Interviewer: The target is phosphinothricin acetyltransferase from Chloroflexota: MYLLRMMRVEDVPQVVSIDQLSFGMPWSARSYHFEISDNPNAHMFTLTHTDALDPLLNGVDQVLGYGGMWLIEGEAHISTIAVHPDYRGRGLGEVILVGMIGRALERQADYAVLEVRVSNTAALNLYQKYEFTTVGRRKNYYRDTHEDAFLMHLAPLDQAYQSRFQARLTALRTRLSFIDAVF

The starting design is a 68-residue minibinder: MKEKDLRYVNFVLDGILPAFADDPDAEPTIEESEDEDGNQTAIITAGDLEIEVEYDAERGMVAIFLPR

This is the structural model for those sequences.
Amino acid sequence: MYLLRMMRVEDVPQVVSIDQLSFGMPWSARSYHFEISDNPNAHMFTLTHTDALDPLLNGVDQVLGYGGMWLIEGEAHISTIAVHPDYRGRGLGEVILVGMIGRALERQADYAVLEVRVSNTAALNLYQKYEFTTVGRRKNYYRDTHEDAFLMHLAPLDQAYQSRFQARLTALRTRLSFIDAVF
Amino acid sequence: MKEKDLRYVNFVLDGILPAFADDPDAEPTIEESEDEDGNQTAIITAGDLEIEVEYDAERGMVAIFLPR
Repeated sequence: MYLLRMMRVEDVPQVVSIDQLSFGMPWSARSYHFEISDNPNAHMFTLTHTDALDPLLNGVDQVLGYGGMWLIEGEAHISTIAVHPDYRGRGLGEVILVGMIGRALERQADYAVLEVRVSNTAALNLYQKYEFTTVGRRKNYYRDTHEDAFLMHLAPLDQAYQSRFQARLTALRTRLSFIDAVF
Repeated sequence: MKEKDLRYVNFVLDGILPAFADDPDAEPTIEESEDEDGNQTAIITAGDLEIEVEYDAERGMVAIFLPR
């Protein structure tokens, strides 16, 4: 059973491992600890197996992916999203994104924003599915590769969007069983 | 810079720099500019970290750029 829940400090070792496999500019354990414990605008999420019995995890859930966003003055800024490479292609990134959008709607955000590598076709397709549109492009944004970023917006997060989001959430739940504990 | 826009700069100073700067005690610098259309930018630098806050007057939106 997949469980989408708020990130806990004990998740951080697995989150950092996935981060290092996923991003050219990885965040540190210190960064994740700060976002969990010390940043009231940060909303950090993990997608886990609730039935993990692996003794090497010492009773800690197996983390399959995670996400994070900042909620500030009506803006929901998606700061990170990743799925462990071995679990990609199963719709788990969509579950995490739905959790973030759902929480943004619950918290009455006016719009969402994000930056994404222009080469990340899987992420671009996912964001477009949820009605993000490209509104800008930053040249040489990523220091590791000098790759450009697209700036994408989802706006407005109004009642009409909430209805379309609910329809997409319903469709997702016909394909994947998961527990939502974030919105 | 409007009061709302200052809250985004304060978020960068209090919420982003402590988490992501190599030296969280580094003294930040802030450079502000405005273009012909009224779009405003604040570039906030601390050590090796540079964060851009862009205010889009046409869309009424703010973007905070922290590369991954």

Where do they meet?

Designer: The binder's first helix lies against target Phe34, Trp70 and Ile72. Its last strand runs past target His77 and Tyr111, and its tail reaches target Trp27 and Asp19. All structures and binding outcomes here are computed predictions, with no measurements behind them. Each mutant is compared with the reference, the best design so far.

Interviewer: Does p.Lys4Glu + p.Pro18Glu on the binder help or hurt?

Designer: It hurts badly in the prediction, and no reliable pose emerges. Binder Pro18 rests on target Phe34, while Lys4 grazes target Glu73. Glutamates may suit neither the ring nor the like charge.

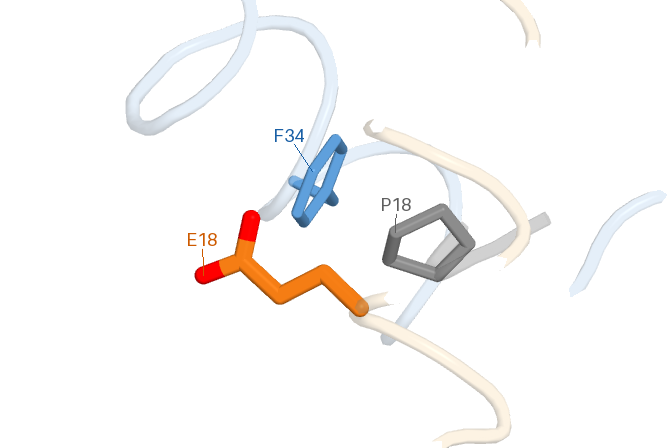
Binder p.Pro18Glu, laid onto the reference pose near target Phe34, with the old side chain gray, the new one orange and target residues blue. Only one of the repeated predictions is pictured each time, with dashes for its possible hydrogen bonds; some don't hold up in repeat predictions, and the text doesn't count them.

Interviewer: Does p.Ile16Met + p.Phe20Ile improve the fit?

Designer: No, predicted binding worsens sharply, and the binder's placement becomes uncertain. In the reference, Ile16 touches target Trp70, and Phe20 nestles among target Trp27, Ser31, Glu35 and Trp70. Isoleucine probably cannot fill the ring's space, though methionine may share the blame.

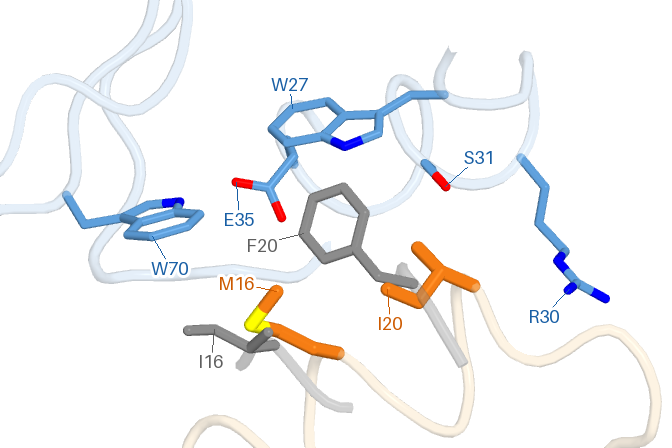
Binder p.Ile16Met + p.Phe20Ile with target Trp27, Ser31, Glu35 and Trp70.

Interviewer: Is p.Phe11Tyr + p.Met61Phe a downgrade from the reference?

Designer: Yes, a predicted downgrade. Binder Tyr11 keeps target Asn41, Trp70 and Ile72 and hydrogen-bonds to Asn39, while Phe61 adds target Val113 and Leu151 to Tyr111 and His153. However, binder Gly15 loses its bond to Asn39, and Tyr8 its bond to target Glu73. The bulkier residues may nudge the helix.

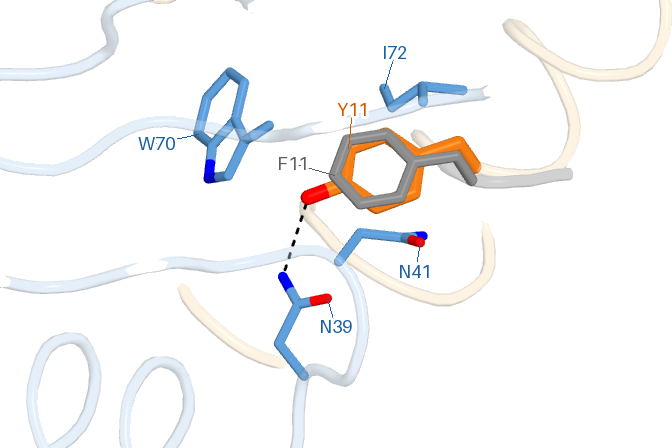
Binder p.Phe11Tyr with target Asn39, Asn41, Trp70 and Ile72.

Interviewer: Does p.Phe11Leu + p.Val62Glu lose affinity?

Designer: Yes, much of the predicted affinity goes, along with any dependable pose. Leucine offers less surface than Phe11 to target Trp70 and Ile72. Binder Val62 bonds to target Tyr111 through its backbone, and glutamate may support that strand less well.

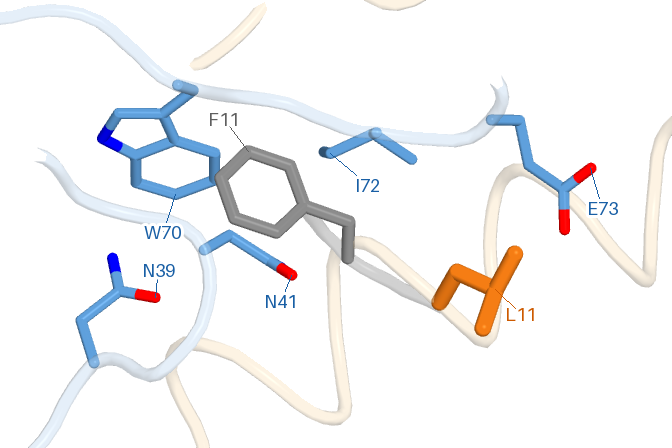
Binder p.Phe11Leu with target Asn41, Trp70 and Ile72.

Interviewer: With p.Asp14Phe + p.Pro67Glu, is binding increased, decreased or unchanged?

Designer: About unchanged in the prediction, so the reference stays. Binder position 14 only brushes target Phe34 either way. Glu67 trades proline's contact with target Tyr141 for Met25, Tyr142 and a salt bridge to Arg143, while binder Tyr8 loses target Glu73. Exposed charge pairs often gain little because water competes for them.

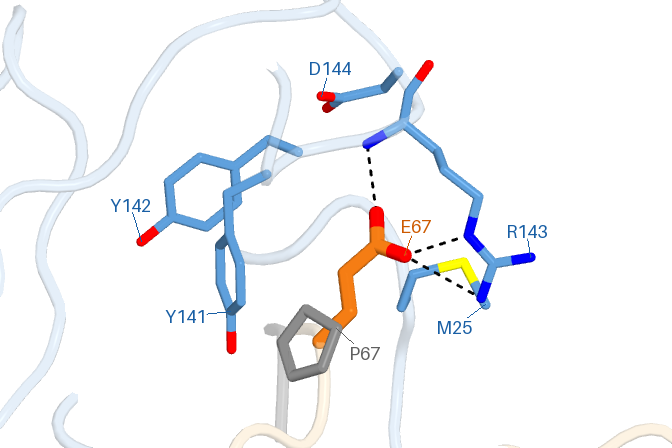
Binder p.Pro67Glu with target Met25, Tyr141, Tyr142 and Arg143.

Interviewer: Does p.Phe11Leu + p.Ala19Met do anything to binding?

Designer: Yes, it weakens predicted binding and leaves the pose unresolved. Binder Ala19 sits against target Phe34 with its backbone bonded to Ser31, so methionine may crowd it. Leu11 also recurs, raising suspicion that its site needs a ring.

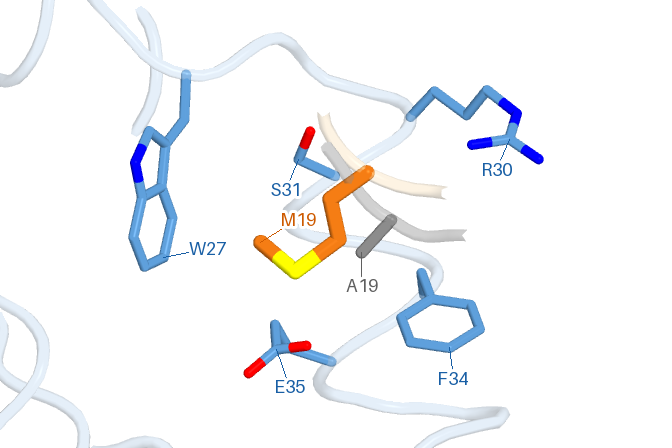
Binder p.Ala19Met with target Ser31, Phe34 and Glu35.

Interviewer: Is p.Gly15Phe + p.Ile64Phe a help or a hindrance?

Designer: A predicted help, and this mutant becomes the reference. Binder Gly15 offered only a backbone bond to target Asn39, whereas Phe15 covers target Phe34, Asn39 and Pro40. Position 64 goes from a backbone bond with target His77 to packing against Trp70, Ile72 and His77. Both rings plausibly bury unused surface, so neither gets sole credit.

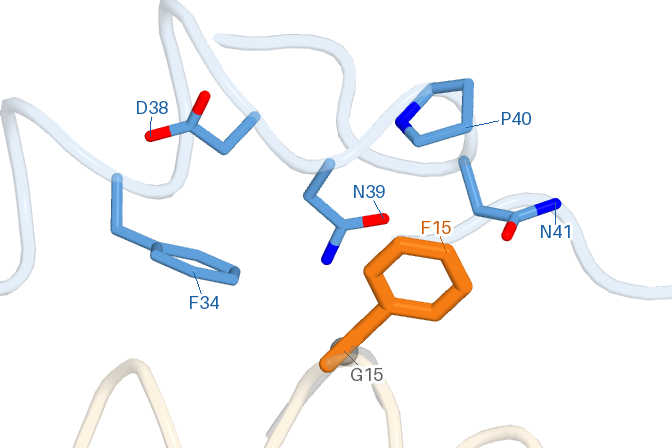
Binder p.Gly15Phe with target Phe34, Asn39 and Pro40.

Interviewer: Does p.Phe20Ala + p.Met61Gln improve complementarity?

Designer: No, modelled binding is far worse, with no convincing placement. Alanine would leave a gap between target Trp27 and Trp70, and glutamine puts a polar amide where binder Met61 lies against target Tyr111 and His153.

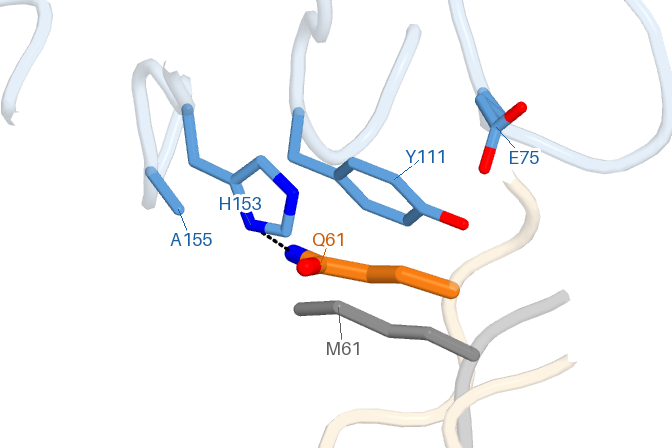
Binder p.Met61Gln with target Tyr111 and His153.

Interviewer: Should p.Phe11Leu + p.Phe20Met count as a downgrade?

Designer: Yes, a large predicted one, and the pose is unreliable. The binder gives up both rings flanking target Trp70 from this helix. The replacements remain hydrophobic, suggesting that size and flatness matter too.

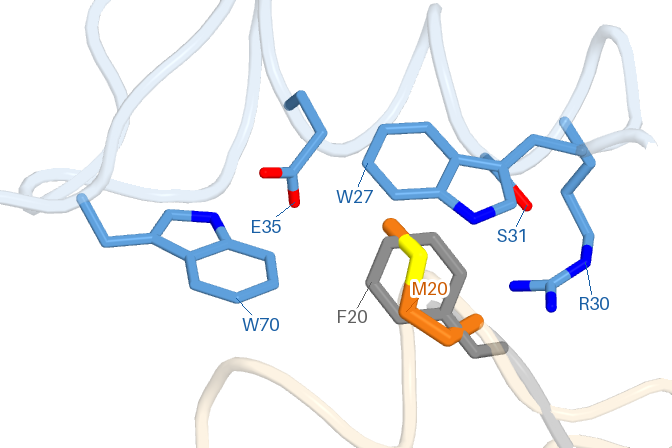
Binder p.Phe20Met with target Trp27, Ser31, Glu35 and Trp70.

Interviewer: Does p.Leu13Arg + p.Ala19Phe cost affinity?

Designer: Yes, predicted affinity falls. Binder position 13 has no lasting target contact before or after. Phe19 keeps alanine's contacts with target Ser31 and Phe34, but neighboring Pro18 loses target Arg30 and Phe34. As with methionine, bulk at 19 may be hard to accommodate.

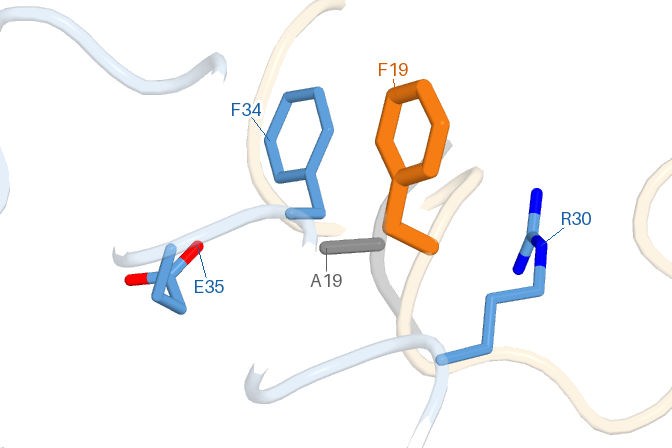
Binder p.Ala19Phe with target Arg30, Phe34 and Glu35.

Interviewer: How would you classify binding for p.Asp14Ser + p.Phe20Asn?

Designer: Greatly decreased in the prediction, without a trustworthy pose. Binder Asp14 hardly meets target Phe34, so the likelier cause is small, polar asparagine replacing the ring between target Trp27 and Trp70.

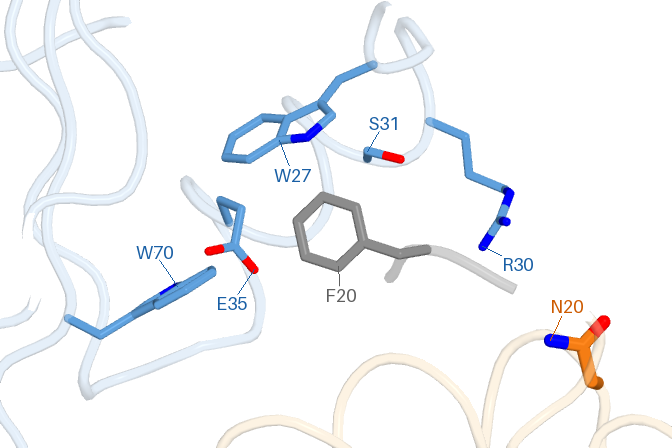
Binder p.Phe20Asn, laid onto the reference pose near target Trp27, Ser31, Glu35 and Trp70.

Interviewer: Does p.Phe20Met + p.Asp22Glu have any effect?

Designer: Yes, it weakens modelled binding. Binder Met20 holds target Trp27, Ser31 and Glu35 but misses Trp70, and Phe64 slips off target Ile72. Glu22 merely skims target Arg30, where aspartate had no steady contact. Methionine seems only a partial substitute for the ring.

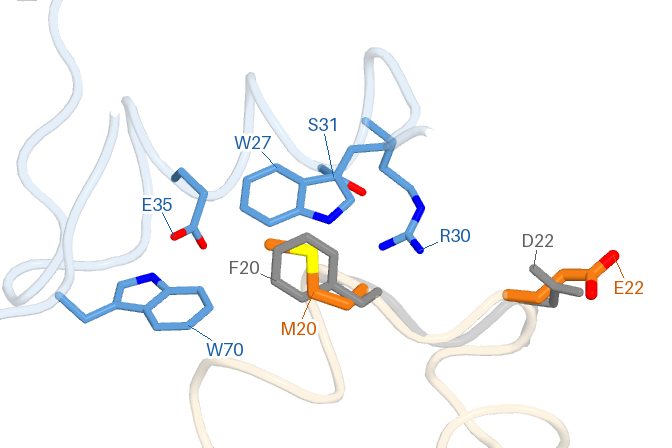
Binder p.Phe20Met + p.Asp22Glu with target Trp27, Arg30, Glu35 and Trp70.

Interviewer: Does p.Phe15Val + p.Ala21Ile help or hurt?

Designer: It is predicted to hurt severely. Binder Val15 keeps target Asn39 but misses Phe34 and Pro40, and Phe20 loses target Glu35. Ile21 retains alanine's backbone bond to target Arg30. A new salt bridge from binder Glu50 to target Arg143 apparently cannot replace the lost packing.

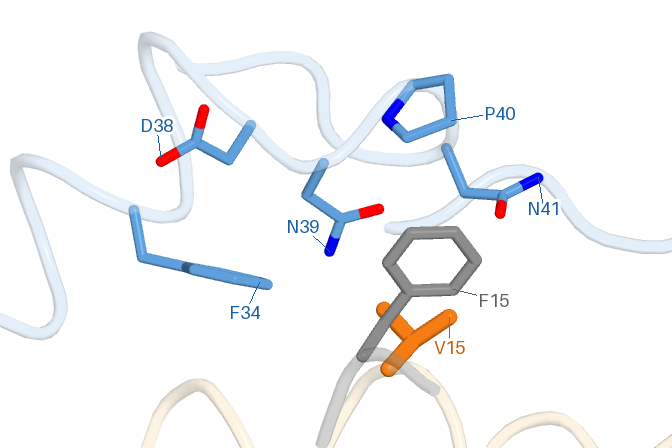
Binder p.Phe15Val with target Phe34, Asn39 and Pro40.

Interviewer: Does p.Phe64Arg + p.Pro67Val make the surfaces match better?

Designer: No, computed binding worsens greatly, and no clear pose remains. Arginine would bury a charge where binder Phe64 meets target Trp70, Ile72 and His77. Valine may also loosen the tail, where Pro67 touches target Met25, Tyr141 and Tyr142.

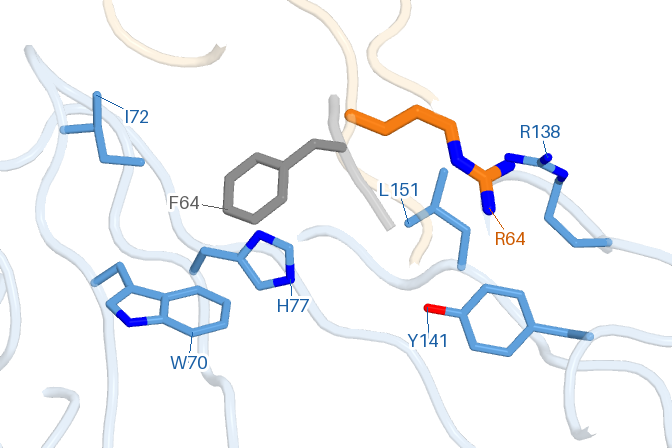
Binder p.Phe64Arg, laid onto the reference pose near target Trp70, Ile72 and His77.

Interviewer: Is p.Tyr8Val + p.Ala63Ser a step down?

Designer: No, a large predicted upgrade, and the new reference. Binder Tyr8 contacted target Ile72 and Glu75, whereas Val8 rests on Glu73. Ser63 hydrogen-bonds to target Glu75, where alanine had no stable contact, and Phe15 gains target Asp38. Removing tyrosine may free Glu75 for serine and let the helix settle. Still, binder Phe64 loses target Ile72 and some tail hydrogen bonds go, so contacts only partly explain the gain.

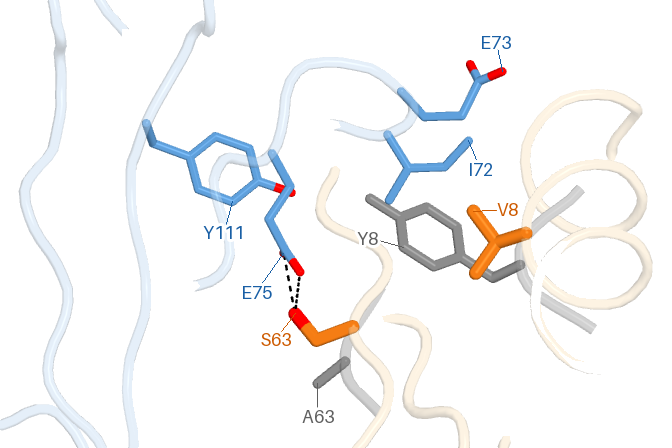
Binder p.Tyr8Val + p.Ala63Ser with target Ile72, Glu73 and Glu75.

Interviewer: Does p.Phe20Ile + p.Pro67Tyr lose affinity?

Designer: Yes, predicted affinity drops steeply. Binder Ile20 keeps target Trp27 but loses Ser31, Glu35 and Trp70, and contacts fall away along the helix. Tyr67 touches target Tyr141 just as proline does, so the missing ring at 20 is the likelier cause.

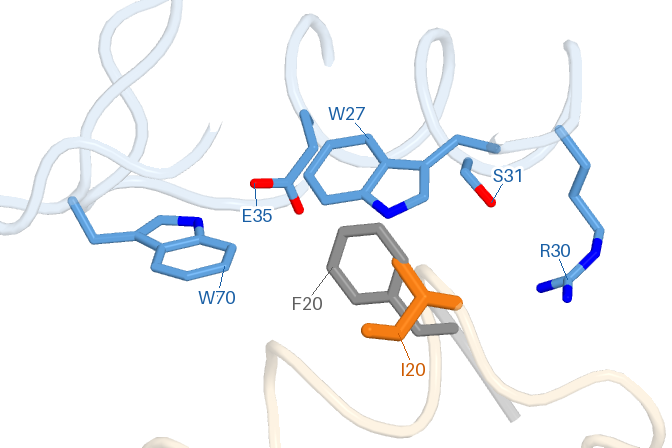
Binder p.Phe20Ile with target Trp27, Ser31, Glu35 and Trp70.

Interviewer: Is binding with p.Val12Ala + p.Leu66Phe up, down or level?

Designer: Down, in the prediction. Binder Phe66 meets target Trp27 and Trp70 as leucine does, adding a backbone bond to Tyr141. Position 12 stays off the target, yet the helix loses contacts with target Glu73 and Asp38. Alanine may weaken the binder's own packing, though the contacts leave the cause open.

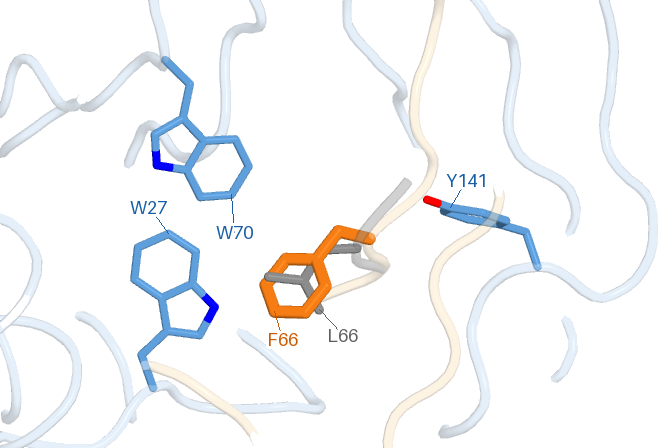
Binder p.Leu66Phe with target Trp27, Trp70 and Tyr141.

Interviewer: Does p.Glu54Asp + p.Arg68Leu change binding at all?

Designer: Yes, it greatly weakens predicted binding. Binder Asp54 preserves the salt bridge to target Arg138. Arg68, however, pairs with target Asp19, hydrogen-bonds to Thr80 and the backbone of Gly24 and Met25, and lies against Phe23 and Trp27. Leucine retains only Trp27, probably because this pocket needs both reach and positive charge.

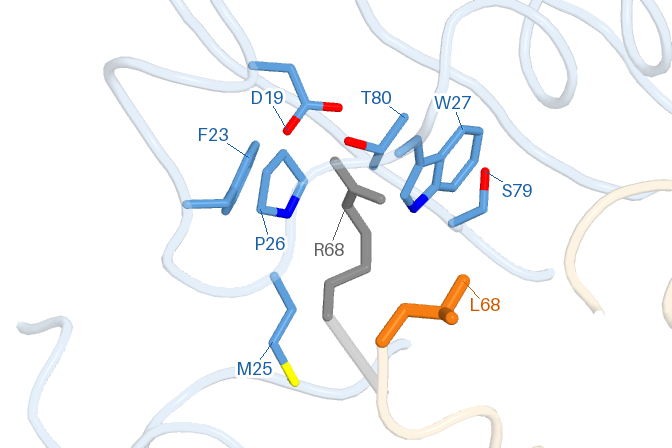
Binder p.Arg68Leu with target Asp19, Phe23, Met25, Trp27 and Thr80.

Interviewer: Which design is best overall?

Designer: The one carrying p.Tyr8Val + p.Gly15Phe + p.Ala63Ser + p.Ile64Phe, predicted with a confident interface to bind far better than the start: MKEKDLRVVNFVLDFILPAFADDPDAEPTIEESEDEDGNQTAIITAGDLEIEVEYDAERGMVSFFLPR

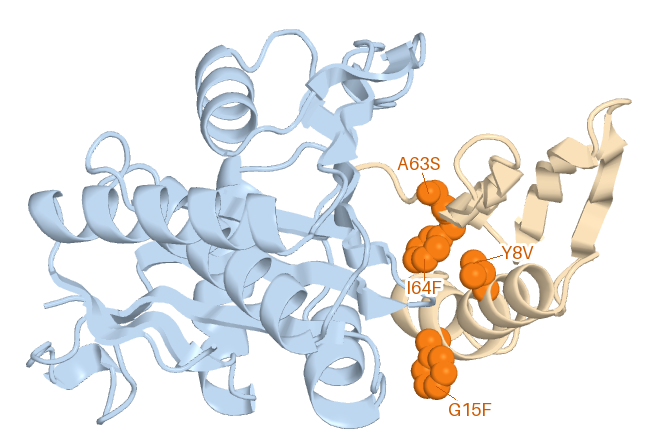
The final complex, with the target pale blue, the binder pale orange and side chains differing from the start as orange spheres.

Interviewer: What does this target want from a binder?

Designer: The predictions favor aromatic packing around target Trp70, supplied by binder Phe11, Phe20 and Phe64, with Phe15 covering target Phe34 and Pro40. Position 20 has the most evidence, since every mutant replacing its ring fares worse, although edits always come in pairs.

Around that core, they favor binder Arg68 reaching target Asp19, and compact Val8 together with Ser63, whose hydroxyl meets target Glu75. The best design also keeps hydrophobic Met61 against target Tyr111, Arg7 paired with target Glu73, and acids at 52 and 54 facing target Arg138.

They argue against shrinking those rings, putting charge at binder positions 18 or 64, enlarging Ala19, or counting on an extra peripheral salt bridge to strengthen binding.